Designing a minibinder for a Pseudonocardiaceae recombinase family protein

The surface that the binder covers is mostly helical, with a little strand and loop, and it mixes nonpolar side chains with polar and charged ones. It belongs to the target, a recombinase family protein from Pseudonocardiaceae.

Target sequence: MSNNYAPQSDPAPHTSRTRVAVYLAGTGITTAIRACLSAHPTWRQIKRTYRDPQPGPLATRPELRRALSDARAGEFDLLLVHSASQVSRNLNELSEILTELDDAGVAFRLATESHFDATSITGLMVTRLMAAFAQYEQEHREQVRRERARRAVR

The starting design is a 76-residue minibinder: MKRAKKLLKEIEEAIKEIIKLYLEAMSEGGGDGSEAAADYLLFLLAILKKMRRKLQKRIKEEEAEEEEEDEDEDED

Folding the sequences together gives this model.
Amino acid sequence: MSNNYAPQSDPAPHTSRTRVAVYLAGTGITTAIRACLSAHPTWRQIKRTYRDPQPGPLATRPELRRALSDARAGEFDLLLVHSASQVSRNLNELSEILTELDDAGVAFRLATESHFDATSITGLMVTRLMAAFAQYEQEHREQVRRERARRAVR
Amino acid sequence: MKRAKKLLKEIEEAIKEIIKLYLEAMSEGGGDGSEAAADYLLFLLAILKKMRRKLQKRIKEEEAEEEEEDEDEDED
Repeated sequence: MSNNYAPQSDPAPHTSRTRVAVYLAGTGITTAIRACLSAHPTWRQIKRTYRDPQPGPLATRPELRRALSDARAGEFDLLLVHSASQVSRNLNELSEILTELDDAGVAFRLATESHFDATSITGLMVTRLMAAFAQYEQEHREQVRRERARRAVR
Repeated sequence: MKRAKKLLKEIEEAIKEIIKLYLEAMSEGGGDGSEAAADYLLFLLAILKKMRRKLQKRIKEEEAEEEEEDEDEDED
């Protein structure tokens, strides 16, 4: 249990490969990225790699902005970065970016997440909450679909 | 509605707990393990904050729908 980031499910590995886009800010961080890609044989890295010269405000990172735009366009299924600080050290900005990816159906993974103890009390707590939230979202989508069907009949 | 509010409360409690752990990791200075832990905790906080935002929006929408059903609202 080395991965605490779920409940965005990977695509089913038996029917298709996960299309992975890599985002990099700066240099010297590709070793963990390559190791992570090697550990996931069901992942296929797309041709484009998104590179900005350094971390910083989102306004100064055109390649991150392009990655988010391409995610909305359905160009890949998973965004892989080295660490959370590669995307943002600002909690609100990071959370907004995760929301944009979630809305686009794109998973987000850290290449360094396998180094954390997911079995800790904190890891188990967050994992349970992610599962409960995924169930809530599924039930909410079903409820909305039924309400739209009822309104369409009137 | 009860389930969404209960989940929201649990998420808010988790956020508070992880903030404490994050601040502890940041106060330990620049050790490799300390920086990696802080980065991961920041990631968990961002996930929880996303979940909180979505639940808060849904609860607000349901409360507005219930008000329309139970009473006439005076909207000027």

The binder's first helix lies along the target from T122 to E139. Its second helix covers more ground, from target S83 past L94, L98 and F108 to F133 and H140.

All structures and outcomes here are computed predictions, not experimental measurements. Each round makes one substitution in the baseline, the best design so far, and is judged against it.

What happens with Y to E at position 40, in the binder's second helix? The modelled interface deteriorates, so the baseline stands. Tyrosine rests against target E113 and F116, whereas glutamate keeps only F116. Losing the ring and placing a negative charge near E113 may both contribute.

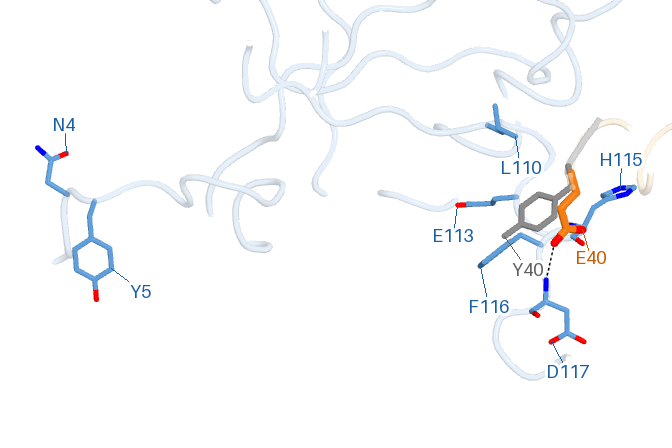
Y to E at position 40, with the old side chain gray, the new one orange and target residues, including E113 and F116, blue. These views use one predicted model apiece and draw its polar contacts as dashes; the text goes by what most predictions agree on, which may be fewer bonds.

How does M to W at position 51, further along that helix, fare? It is predicted to be neutral, and methionine stays. Both side chains meet target L129, M130 and F133. The larger ring seems to fit, but contacts disappear elsewhere, including the salt bridge from binder E10 to target R128.

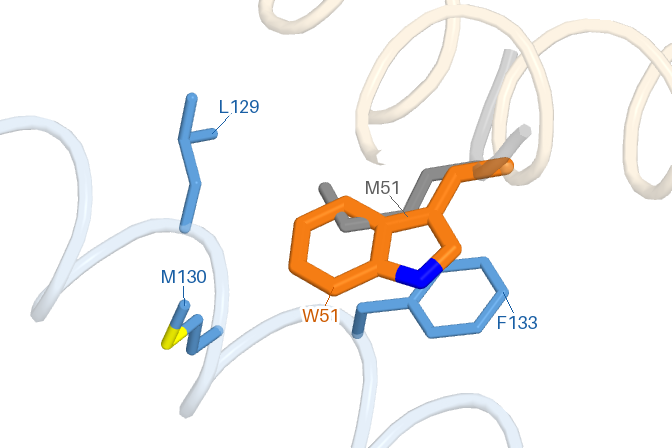
M to W at position 51, beside target L129, M130 and F133.

What follows from A to G at position 46, in the second helix? The modelled interface deteriorates sharply, and alanine is retained. Alanine sits against target L94 and S95, with a backbone hydrogen bond to S95, while glycine only grazes target L91. The binder shifts, and its D39 loses contact with target S83 and A84. The methyl group probably helps seat the helix, which glycine may also make more flexible.

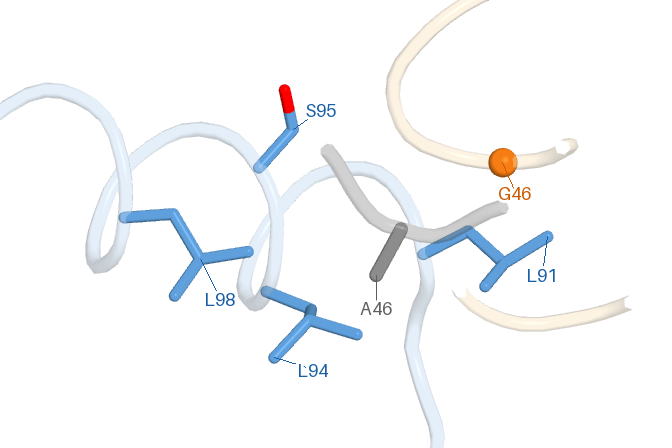
A to G at position 46, with target L91, L94, S95 and L98.

What does K to L at position 49, a turn later, do? The modelled interface holds level, and the baseline keeps lysine. Leucine preserves the packing against target L91 and S95 but gives up the contact and hydrogen bond with N92, suggesting that this bond matters little.

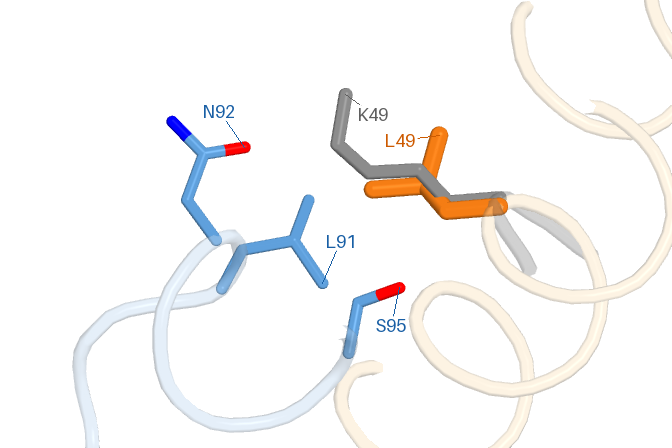
K to L at position 49, near target L91, N92 and S95.

How does the design respond to F to L at position 43, in the second helix? The substitution is predicted to be neutral and is not adopted. Phenylalanine reaches target L98, F108 and L110, and leucine still reaches F108 and L110. A smaller hydrophobic side chain appears sufficient for these strand residues.

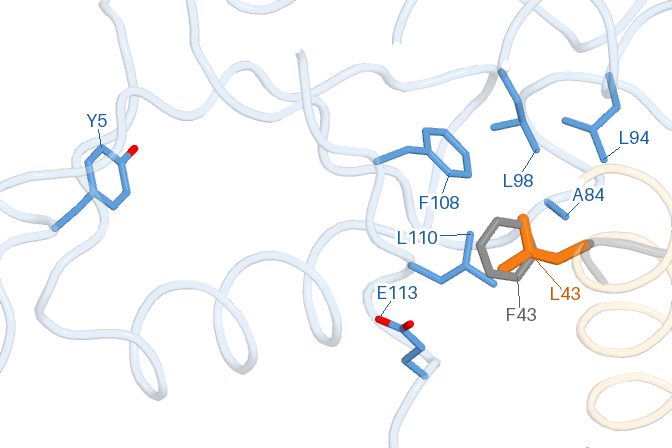
F to L at position 43, with target residues including L98, F108 and L110.

What about L to F at position 42, next door? The modelled interface improves, and F42 enters the baseline. Leucine lies against target R89, L91 and L94; phenylalanine keeps these and adds N90. Its broad ring plausibly covers more of the surface where the target's loop runs into a helix.

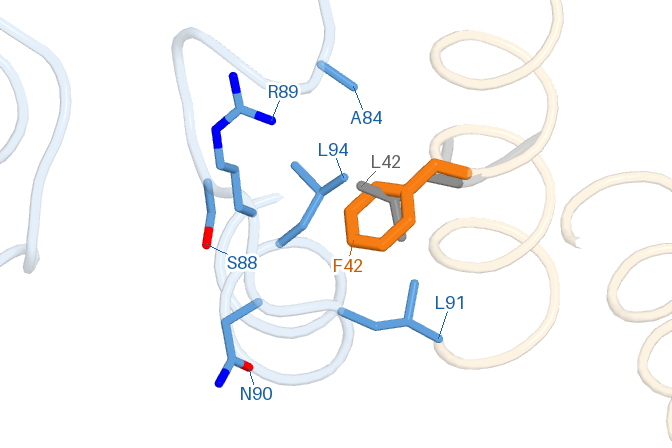
L to F at position 42, with target residues including R89, N90, L91 and L94.

In the first helix, what is the effect of L to I at position 7? It is predicted to be neutral, so leucine remains. Isoleucine keeps target A132 and trades F133 for Y136, apparently an even exchange of aromatic neighbours.

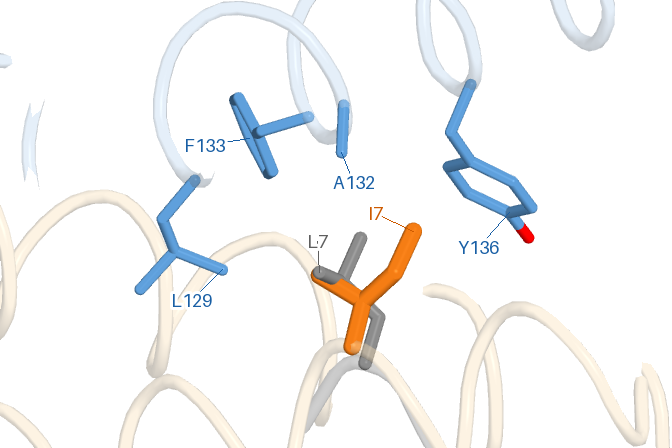
L to I at position 7, beside target L129, A132, F133 and Y136.

What comes of I to M at position 11, a turn along? The modelled interface is essentially unchanged, and so is the baseline. Isoleucine only brushes target L129, whereas methionine reaches target F133. Binder L55 also gains F133, but binder K54 loses its salt bridge to target D103, so gains and losses may cancel.

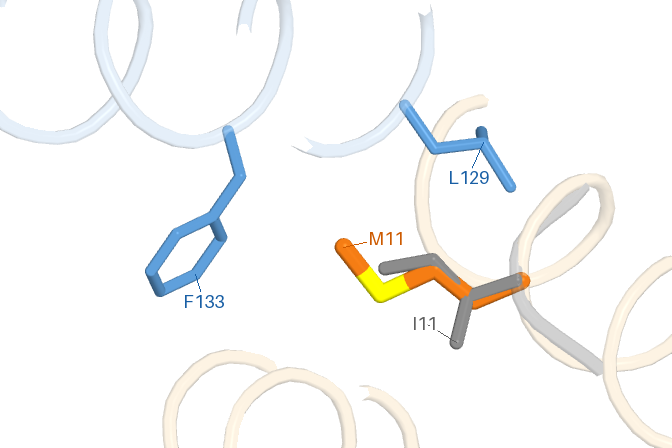
I to M at position 11, with target L129 and F133.

How does A to V at position 36, early in the second helix, turn out? The prediction is neutral, and valine is not kept. In the current baseline, alanine has no lasting contact with the target. Valine reaches target H115, but this added packing brings no evident benefit.

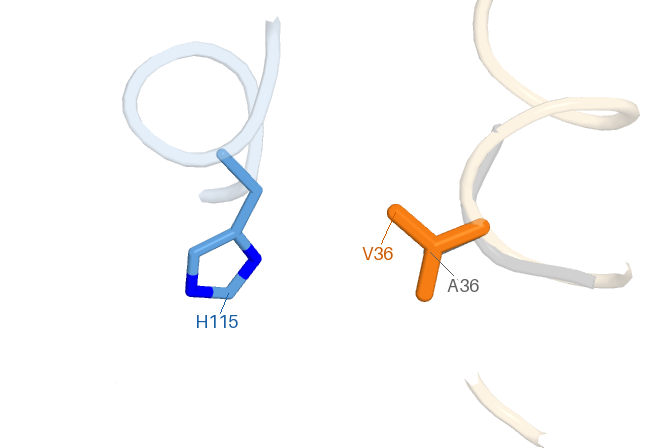
A to V at position 36, next to target H115.

What results from K to M at position 50, in the second helix? It is predicted to be beneficial, and M50 joins F42 in the baseline. Methionine keeps lysine's backbone hydrogen bond to target S95 and its packing with L98 and T99, and also lies against D102. Lysine's starting salt bridge to D102 is already absent from the baseline it is compared in, so an uncharged chain may suit this partly nonpolar spot better. The gain comes even though binder R53 loses its hydrogen bonds to target S95 and T99.

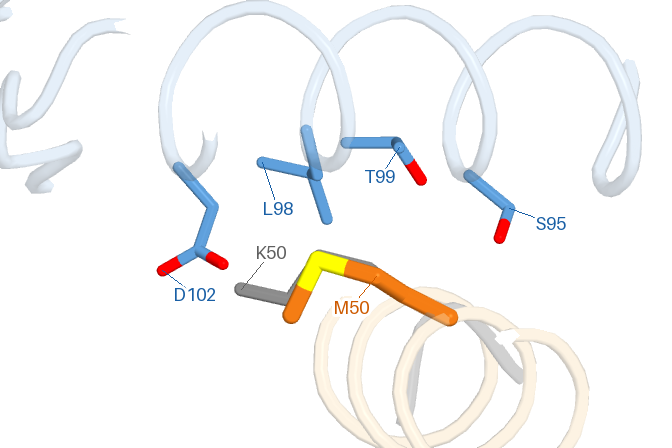
K to M at position 50, among target S95, L98, T99 and D102.

Where does L to M at position 55, later in the same helix, lead? The modelled interface neither improves nor deteriorates, and leucine stays. Either residue touches target F133 and Y136, so methionine finds no new partner. Elsewhere, binder L7 loses target F133 and binder I18 loses target M125.

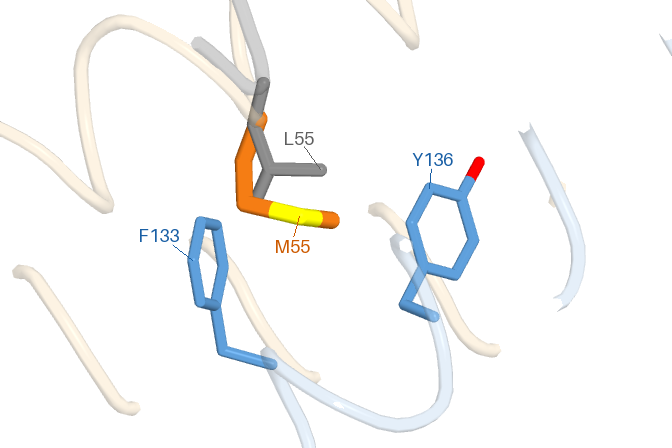
L to M at position 55, beside target F133 and Y136.

What does L to K at position 48, in the second helix, bring? It is predicted to be deleterious and is dropped. Leucine lightly touches target V126 and L129, while lysine finds no stable partner. Packing also disappears between binder A14 and target M125, and between binder L45 and target L91. A charge beside this hydrophobic patch may unsettle the way both helices sit.

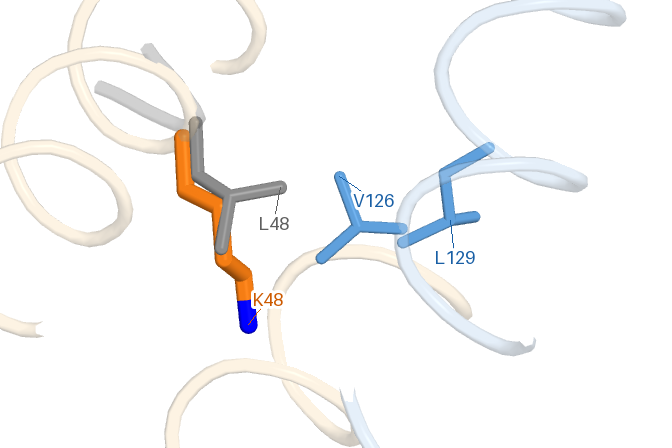
L to K at position 48, near target V126 and L129.

Returning to an earlier site, how does K to N at position 49 fare? The modelled interface stays about level, and lysine again remains. Its packing with target L91 and hydrogen bond to N92 give way to packing and a hydrogen bond with target S95. Binder A46 meanwhile loses its packing with S95, and binder M50 its backbone bond to it, so the contacts seem merely redistributed.

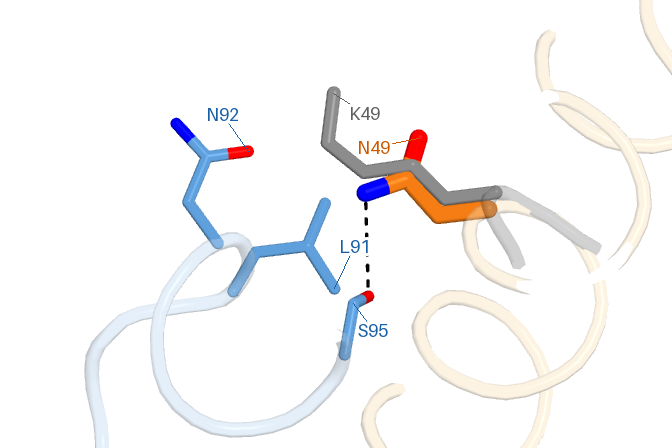
K to N at position 49, with target L91, N92 and S95.

And what of A to L at position 36? Like valine, leucine is predicted to be neutral and is not carried forward. It reaches target T112 and H115, where alanine makes no firm contact, which suggests that extra bulk at this edge adds little.

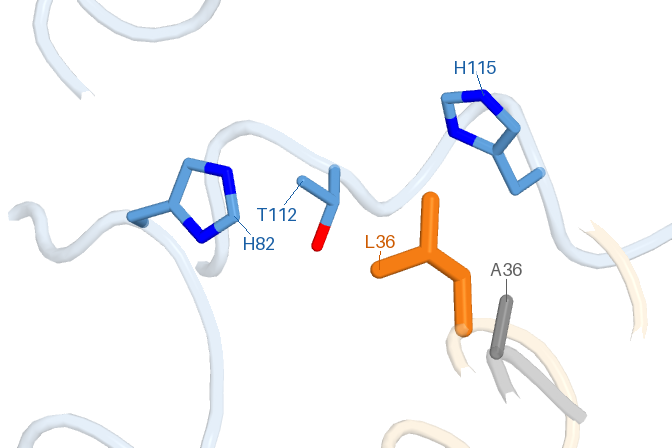
A to L at position 36, beside target H82, T112 and H115.

What is the outcome of K to H at position 54, in the second helix? The modelled interface deteriorates, so lysine is retained. Lysine forms salt bridges with target D102 and D103 and leans on F133. Histidine touches target F133 and E137 but makes neither bridge. Being shorter and mostly uncharged, it is probably a poor partner for the acidic pair.

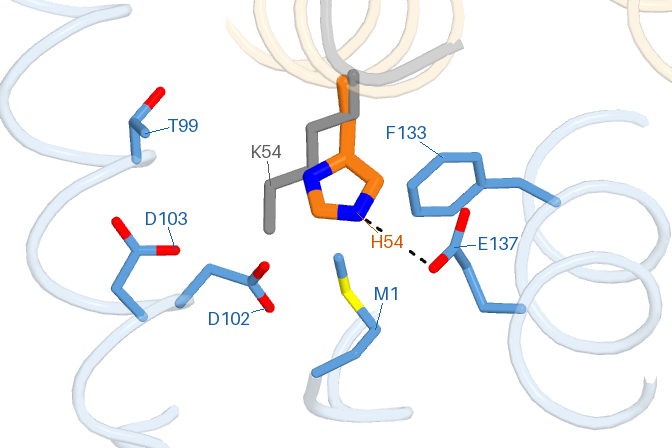
K to H at position 54, with target residues including D102, D103, F133 and E137.

How does L to Q at position 44, in the same helix, play out? It is predicted to be neutral, leaving the baseline as it is. Glutamine keeps leucine's contact with target V126 and adds a hydrogen bond to T122, which may offset the cost of putting a polar group there.

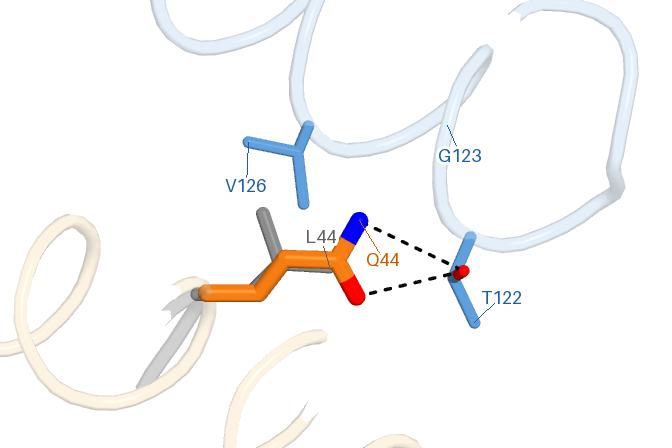
L to Q at position 44, near target T122, G123 and V126.

The best design overall carries L to F at position 42 and K to M at position 50. Its modelled interface improves on the starting one and is predicted with confidence.

Final sequence: MKRAKKLLKEIEEAIKEIIKLYLEAMSEGGGDGSEAAADYLFFLLAILKMMRRKLQKRIKEEEAEEEEEDEDEDED

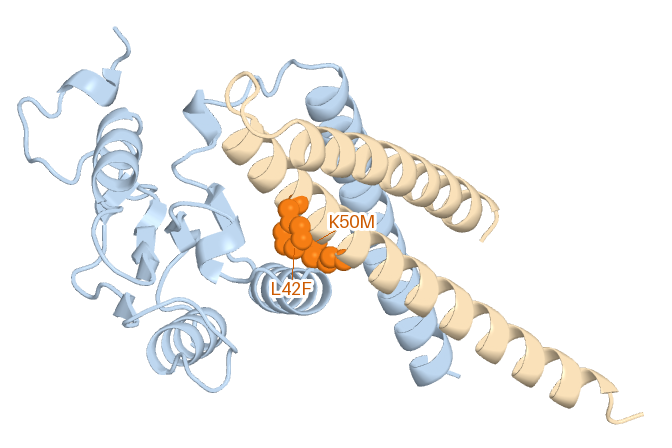
The final complex, with the target pale blue, the binder pale orange and the substituted side chains F42 and M50 as orange spheres.

Against this target, the predictions favor a binder whose second helix presents a largely hydrophobic face. They prefer an aromatic ring at position 42, against target R89, N90, L91 and L94, and methionine at position 50, against target L98, T99 and D102. They also favor keeping alanine at position 46, close to target L94 and S95, and a long, positive side chain at position 54 for target D102 and D103. Tyrosine at position 40 and leucine at position 48 each do better than the charged replacement tried. Binder D39, I47 and R58 also contact the target in the model, though their importance is untested.

Binder positions 7, 11, 36, 43, 44, 49, 51 and 55 tolerate the substitutions tried without a predicted gain, so a new contact alone is no assurance of improvement. The predictions argue most strongly against glycine at position 46, and also against glutamate at position 40, lysine at position 48 and histidine at position 54.